The target is a hemerythrin domain-containing protein from Ignavibacteria.

Target sequence: MKPTDILKKEHRAIERMLRILDTVAEQAEAGEKIPSFIFRDAIRFLQQFADKCHHGKEEAILFPAMVQKGFSQNGGPIGVMLGEHDEGREHIRAMLSALERYEQNDRSAVRELANHSHAFTELLRMHIHKEDNILFMMAEQSLSETEQQKLLDEFFRVEQDEQTTMMKKELLDLLVRMEGEYVTPQLQK

Starting binder sequence: MSEKTKKKLKLFLLMLKFAILTGEVDDPDEFIPSYFKFDDDFDREIYRYAKREYYRYLRRRRR

The predicted pose of the binder on its target:
Amino acid sequence: MKPTDILKKEHRAIERMLRILDTVAEQAEAGEKIPSFIFRDAIRFLQQFADKCHHGKEEAILFPAMVQKGFSQNGGPIGVMLGEHDEGREHIRAMLSALERYEQNDRSAVRELANHSHAFTELLRMHIHKEDNILFMMAEQSLSETEQQKLLDEFFRVEQDEQTTMMKKELLDLLVRMEGEYVTPQLQK
Amino acid sequence: MSEKTKKKLKLFLLMLKFAILTGEVDDPDEFIPSYFKFDDDFDREIYRYAKREYYRYLRRRRR
């Protein structure tokens, strides 16, 4: 098992949440009354699972190891990935701002919430594609088997505490529940 | 070709693919990753050939 296999597996869960977010944003734009906690739960998953845990491992562990192999820290592929992580954080902040107004019955906020939701999902889909198909292959080619095993051990070390394990389980359970409520019925139509 | 050279060539082609996908380079003859160092002129010739073959492949697939 490679450290990049862990990250790719997490990408699959993230992509499922991106689909949920697009679906509920489209429903809200169409005039359906989507409870605000649905958006808040999706954003919580994206902040905790996708950003804190997943991007956290990339930024603190994978990318520094690649920089030690000669990759640029602030340019090239790693610079692009870091910039897209920051852009994603900006969209999340804008979604939260619009969501607060949505919760206060400002119906004009629905379009802004949906626009930032779709901008975020478009950004992250292409971001994931570049990592899956190019950047992670660069890492695998540049790092020895021993170096990759050390990164894998570090991934387990930073997430082995009980609080993080419980949080990730709760987030994955949330993903399954939301998917069954909002995506599976849509596909059956 | 040595295993070291094969690894460097593969890495270069991944960097080229990334640069093309992100819009950094439209012309393969102009792509020189500043953070990538070649060992000698032999590597440069293999690399130049591989770059042209990759661009030929991309043109057949997309546009």

All structures and binding effects described here are computed predictions, not measurements.

Problem 1. Tyr35, in a binder loop, rests against the target's Gly76 and Pro77. What does p.Tyr35Ile do?

Solution. Predicted affinity is essentially unchanged, so the starting design remains the parent sequence, the one on which the next step builds. Ile35 keeps Gly76, loses Pro77 and forms a backbone-to-backbone hydrogen bond with target Ser72. The gain and loss may cancel.

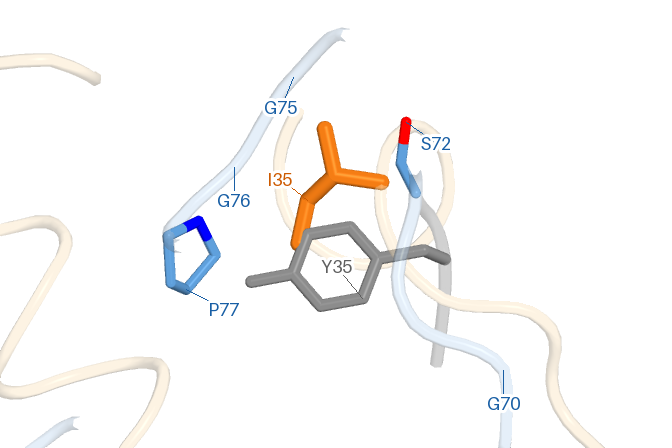
The p.Tyr35Ile mutation, with the old side chain in gray, the new one in orange and target residues, including Ser72, Gly76 and Pro77, in blue. In every panel, a dashed line is a polar contact in that particular model; the text follows the consensus of the predictions, so the two can differ.

Problem 2. Phe18, on the binder's first helix, sits among target Pro77, Val80, Met81, Lys130, Ile134 and Met138. How does p.Phe18Val fare?

Solution. Predicted affinity decreases sharply, and the mutation is dropped. The variant cannot be placed reliably on the target. Valine is probably too small to fill this largely hydrophobic pocket.

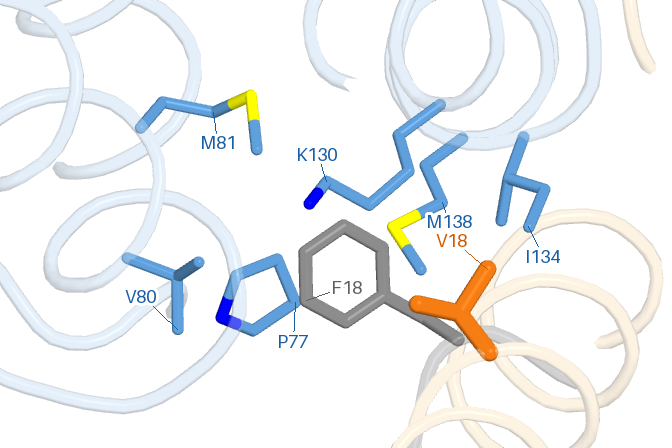
The p.Phe18Val variant overlaid on the parent's pose, with target Pro77, Val80, Met81, Lys130, Ile134 and Met138.

Problem 3. On the same helix, Lys10 lies against target Gln141, while Phe18 occupies the pocket. What follows from p.Lys10Glu with p.Phe18Tyr?

Solution. The pair brings a large decrease in predicted affinity and is discarded. No dependable binding arrangement emerges. Burying a hydroxyl may be costly, as may reversing the charge at position 10, but this step cannot separate the two.

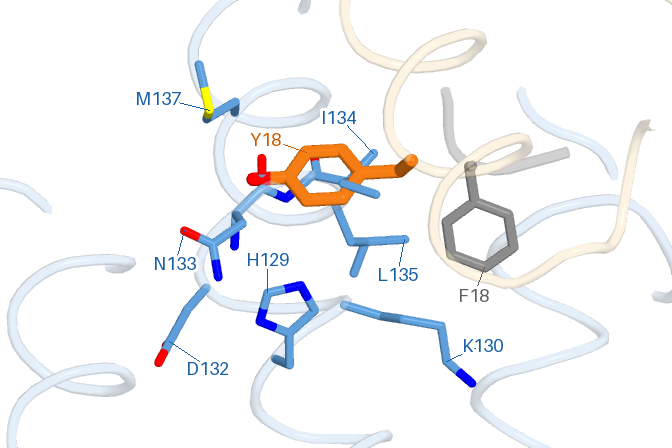
The p.Phe18Tyr mutation overlaid on the parent's pose, near target Lys130, Asn133, Ile134 and Met137.

Problem 4. Leu11, also on the first helix, touches target Met138. What is the effect of p.Leu11Tyr?

Solution. Predicted affinity decreases, so leucine stays. The modelled complex is too uncertain to assign new contacts. A bulky ring with a polar tip may fit less well than leucine beside the methionine.

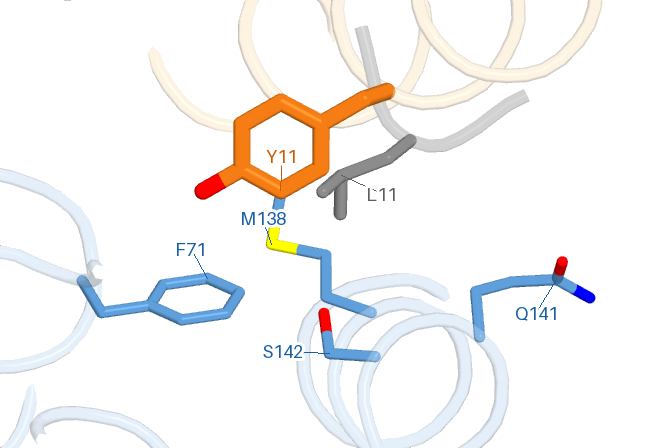
The p.Leu11Tyr mutation beside target Phe71, Met138, Gln141 and Ser142.

Problem 5. What if p.Leu11Lys puts a positive charge in place of the leucine that meets target Met138?

Solution. Predicted affinity decreases greatly, and the parent sequence stands. The binder has no reliable placement, plausibly because a charged group would have to shed water to lie against a nonpolar surface.

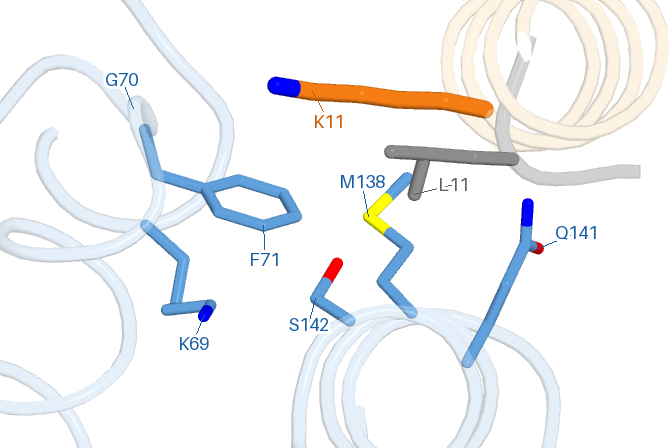
The p.Leu11Lys mutation, with target residues including Phe71, Met138 and Gln141.

Problem 6. Lys7, early in the binder's first helix, only grazes target Gln141. How does the design respond to p.Lys7Thr?

Solution. Predicted affinity holds about level, and the mutation is not carried forward. Thr7 also just brushes Gln141, which binder Leu11 now contacts. Position 7 seems to contribute little in this parent sequence.

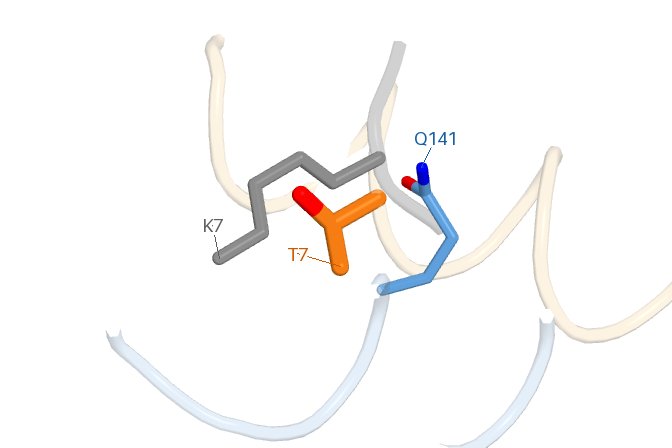
The p.Lys7Thr mutation next to target Gln141.

Problem 7. The p.Leu11Asp mutation places a negative charge where the binder's leucine contacts target Met138. What happens?

Solution. A large decrease in predicted affinity rules it out, and no trustworthy pose is found. With both charges faring poorly, position 11 appears to need nonpolar character. Aspartate's low helix propensity may add to the cost.

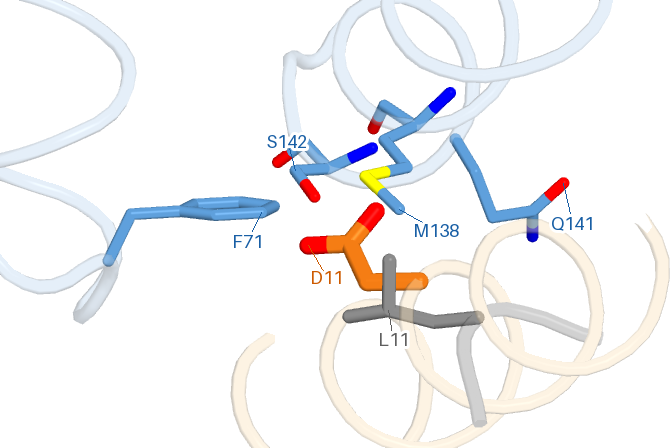
The p.Leu11Asp variant overlaid on the parent's pose, with target Phe71, Met138, Gln141 and Ser142.

Problem 8. On the binder's first helix, Met15 touches target Met138, and Phe18 sits in the adjoining pocket. What do p.Met15Leu and p.Phe18Trp do together?

Solution. Predicted affinity increases, and this variant becomes the parent sequence. Leu15 contacts target Pro77 as well as Met138, while Trp18 keeps all the phenylalanine's partners and adds Leu135. Binder Leu21 reaches target Ile134, and binder Lys37 forms a backbone hydrogen bond with target Gly70. The larger ring may fill the pocket more fully, though neither mutation can be credited alone.

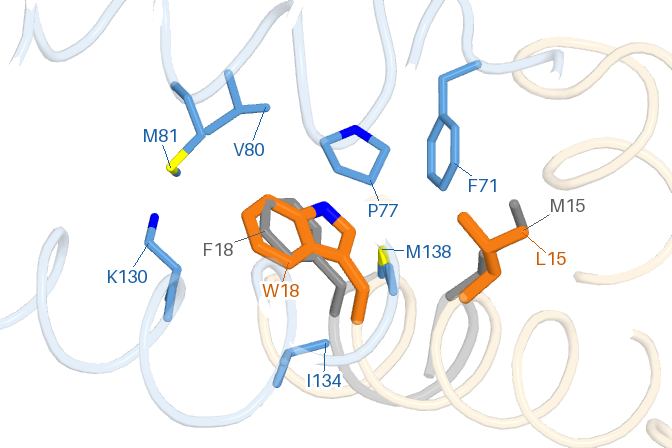
The p.Met15Leu and p.Phe18Trp mutations, with target Pro77, Val80, Met81, Ile134 and Met138.

Problem 9. Binder Leu11 now touches target Phe71 and Met138, and loop residue Lys37 bonds through its backbone to target Gly70. What comes of p.Leu11Val with p.Lys37Asn?

Solution. Predicted affinity decreases, and neither is kept. Asn37 preserves the backbone bond. Val11 keeps Phe71, which binder Leu15 now also meets, but exchanges Met138 for Gln141. Valine's shorter reach is a plausible cause, although the loop mutation may share the blame.

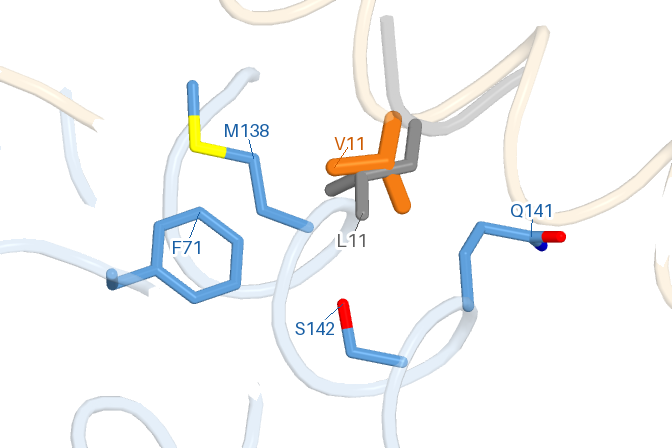
The p.Leu11Val mutation among target Phe71, Met138, Gln141 and Ser142.

Problem 10. In the current parent sequence, Tyr35 lies on target Gly75 and Gly76 and shares a backbone hydrogen bond with Ser72. How does p.Tyr35Thr compare?

Solution. With threonine, predicted affinity decreases, so tyrosine remains. The Ser72 bond and Gly76 contact survive, but Gly75 is lost, and binder Leu11 parts from target Phe71. Isoleucine makes similar contacts without penalty in the earlier parent, which suggests that threonine offers too little nonpolar surface.

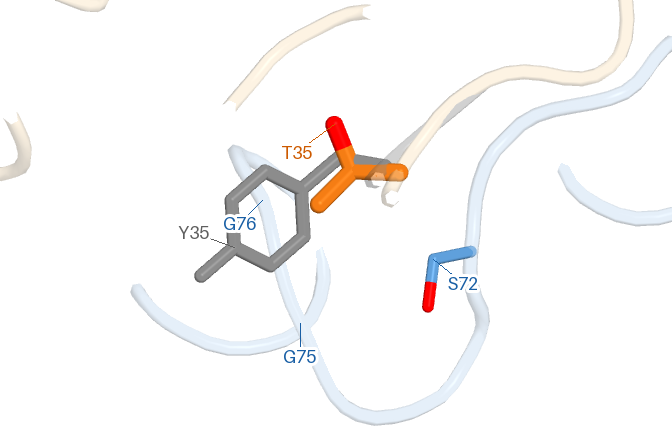
The p.Tyr35Thr mutation beside target Ser72, Gly75 and Gly76.

Problem 11. Starting from the same tyrosine contacts with target Ser72, Gly75 and Gly76, what does p.Tyr35Trp do?

Solution. Predicted affinity increases greatly, and Trp35 joins the parent sequence. It retains those contacts and adds target Phe71 and Pro77. The binder's helix adjusts too: Leu11 gains Ser142, Leu15 trades Pro77 and Met138 for Phe71, and Lys17 leaves Ile134. Glycines leave the target's backbone exposed, and a broad, flat indole probably covers it and the neighboring rings especially well.

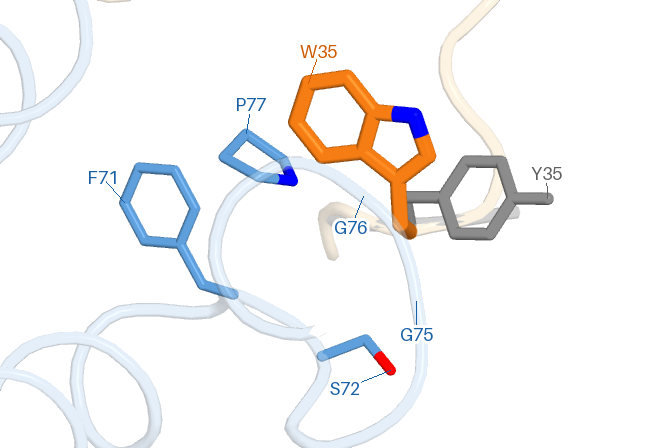
The p.Tyr35Trp mutation with target Phe71, Ser72, Gly75, Gly76 and Pro77.

Problem 12. Binder Lys37 meets target Gly70 through a hydrogen bond between their backbones. What is the result of p.Lys37Met?

Solution. There is a steep decrease in predicted affinity, and lysine is retained. Met37 loses the bond and scarcely reaches Gly70. The helix adjustments of the previous step reverse, and binder Lys7 stops packing against target Gln141. A side chain can influence a backbone bond, and here a hydrophobic one may favor a different loop shape.

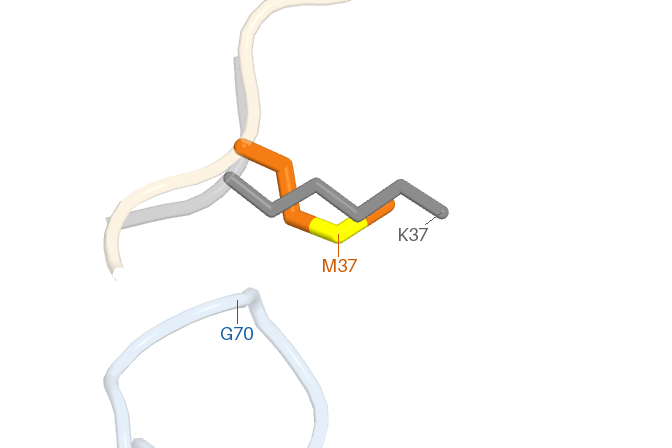
The p.Lys37Met mutation near target Gly70.

Problem 13. Thr5, near the start of the binder's first helix, has no lasting contact with the target. What does p.Thr5Gln change?

Solution. Predicted affinity decreases sharply, leaving the parent sequence as it is. Gln5 makes no stable contact either, and the only difference is that binder Lys17 regains target Ile134. The contacts do not explain this result.

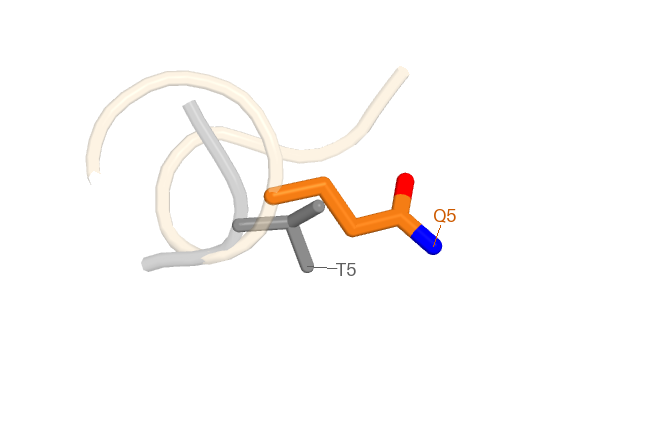
The p.Thr5Gln mutation, with no target residue near enough to draw.

Problem 14. Ile20, further along that helix, also lacks a stable partner on the target. How does p.Ile20Glu fare?

Solution. An increase in predicted affinity brings Glu20 into the parent sequence. It makes no consistent target contact itself. Binder Lys17 gains target Ile134 as binder Leu14 loses it, and Trp18 adds target Gly76. Glutamate may suit a water-facing site better than isoleucine, but these small shifts do not establish a cause.

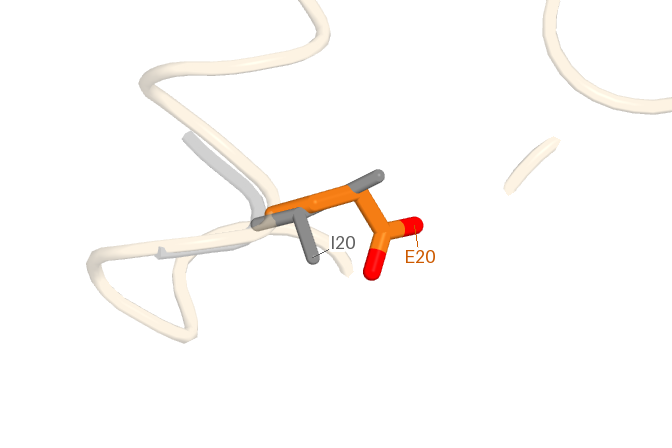
The p.Ile20Glu mutation, with no target residue close enough to appear.

Problem 15. Binder Lys7 now hydrogen-bonds to the backbone of target Glu140 and Leu143 and leans on Gln141. At the helix's other end, Leu21 touches target Lys130. What follows from p.Lys7Arg plus p.Leu21Val?

Solution. Predicted affinity decreases greatly, and both are dropped. Arg7 loses the hydrogen bonds and only skims Gln141 and Leu143, while Val21 contacts Ile134 instead of Lys130. Lysine's compact amino group may fit the backbone carbonyls better than arginine's broad tip, but shortening residue 21 could matter too.

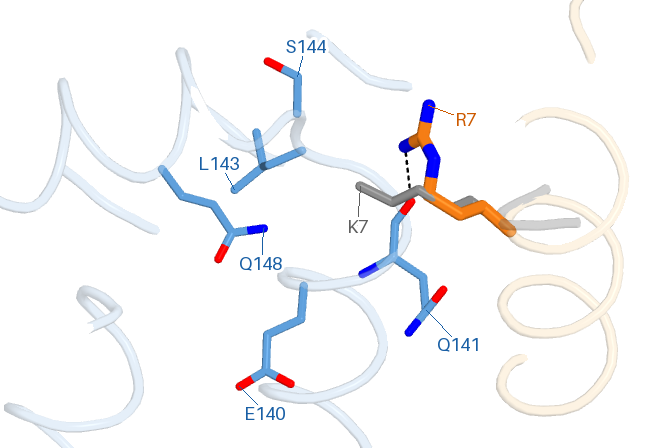
The p.Lys7Arg mutation, with target residues including Glu140, Gln141 and Leu143.

Problem 16. Ser2 and Val25 lie in binder loops, neither in regular contact with the target. What do p.Ser2Thr and p.Val25Leu do?

Solution. Predicted affinity stays about the same, and the parent sequence is kept. Neither new residue engages the target, so these conservative mutations probably leave the interface undisturbed.

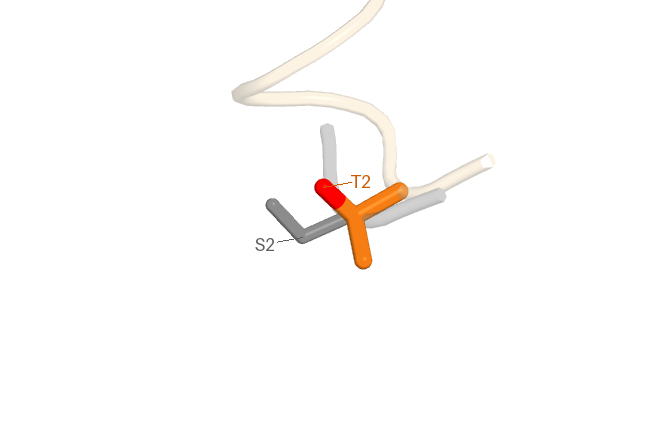
The p.Ser2Thr mutation, with no target residue within drawing range.

Problem 17. Binder Trp35 covers target Phe71, Gly75, Gly76 and Pro77, with a backbone bond to Ser72. What happens with p.Trp35Ser?

Solution. Predicted affinity decreases steeply, so tryptophan stays. Ser35 gives up all those contacts for a hydrogen bond to the backbone of target Lys69. Elsewhere in the binder, Lys7 loses its bond to Leu143, Leu11 leaves Ser142 and Trp18 leaves Gly76. The large ring apparently helps seat the whole interface.

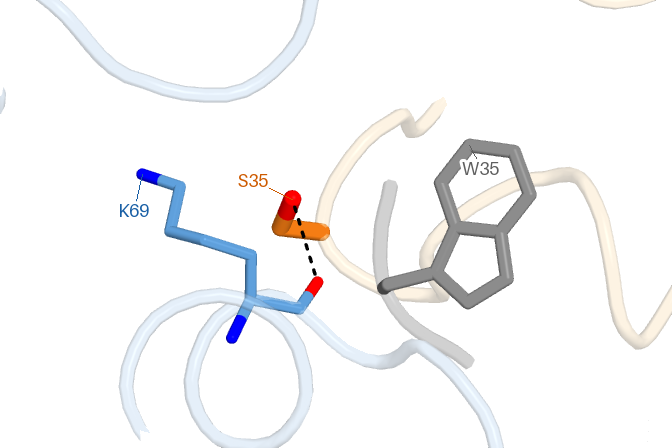
The p.Trp35Ser mutation near target Lys69, with the parent binder overlaid on the variant's pose.

The best design overall comes from step 14 and carries p.Met15Leu, p.Phe18Trp, p.Ile20Glu and p.Tyr35Trp. Its predicted affinity is far above that of the starting design, and its interface is modelled with confidence.

Final binder sequence: MSEKTKKKLKLFLLLLKWAELTGEVDDPDEFIPSWFKFDDDFDREIYRYAKREYYRYLRRRRR

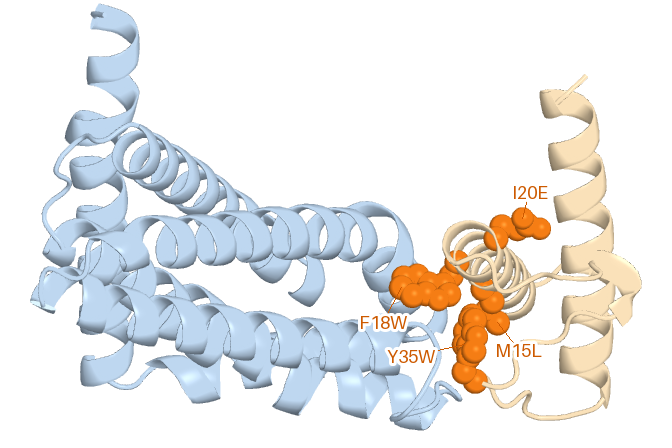
The final complex, with the target in pale blue, the binder in pale orange and the side chains that differ from the start as orange spheres.

For this target, the predictions favor a binder with two large aromatic anchors. Trp18, introduced together with Leu15, occupies the target pocket lined by Pro77, Val80, Met81, Lys130, Ile134 and Met138. Trp35 covers target Phe71 and the stretch from Gly75 to Pro77. Binder leucines 11, 14 and 15 together supply nonpolar packing against target Phe71, Met137 and Met138.

Around this core, the favored design hydrogen-bonds to the target's backbone: the Lys7 side chain to Glu140 and Leu143, and the backbones of Trp35 and Lys37 to Ser72 and Gly70, respectively. Binder Lys10, Lys17, Leu21 and Phe36 add further packing. Away from the contacts, the predictions prefer glutamate to isoleucine at position 20 and threonine to glutamine at position 5, for uncertain reasons.

The predictions argue against small side chains at either anchor, a charge or tyrosine at position 11, and methionine at position 37. They also disfavor Glu10 with Tyr18, Val11 with Asn37, and Arg7 with Val21, although these are judged only as pairs.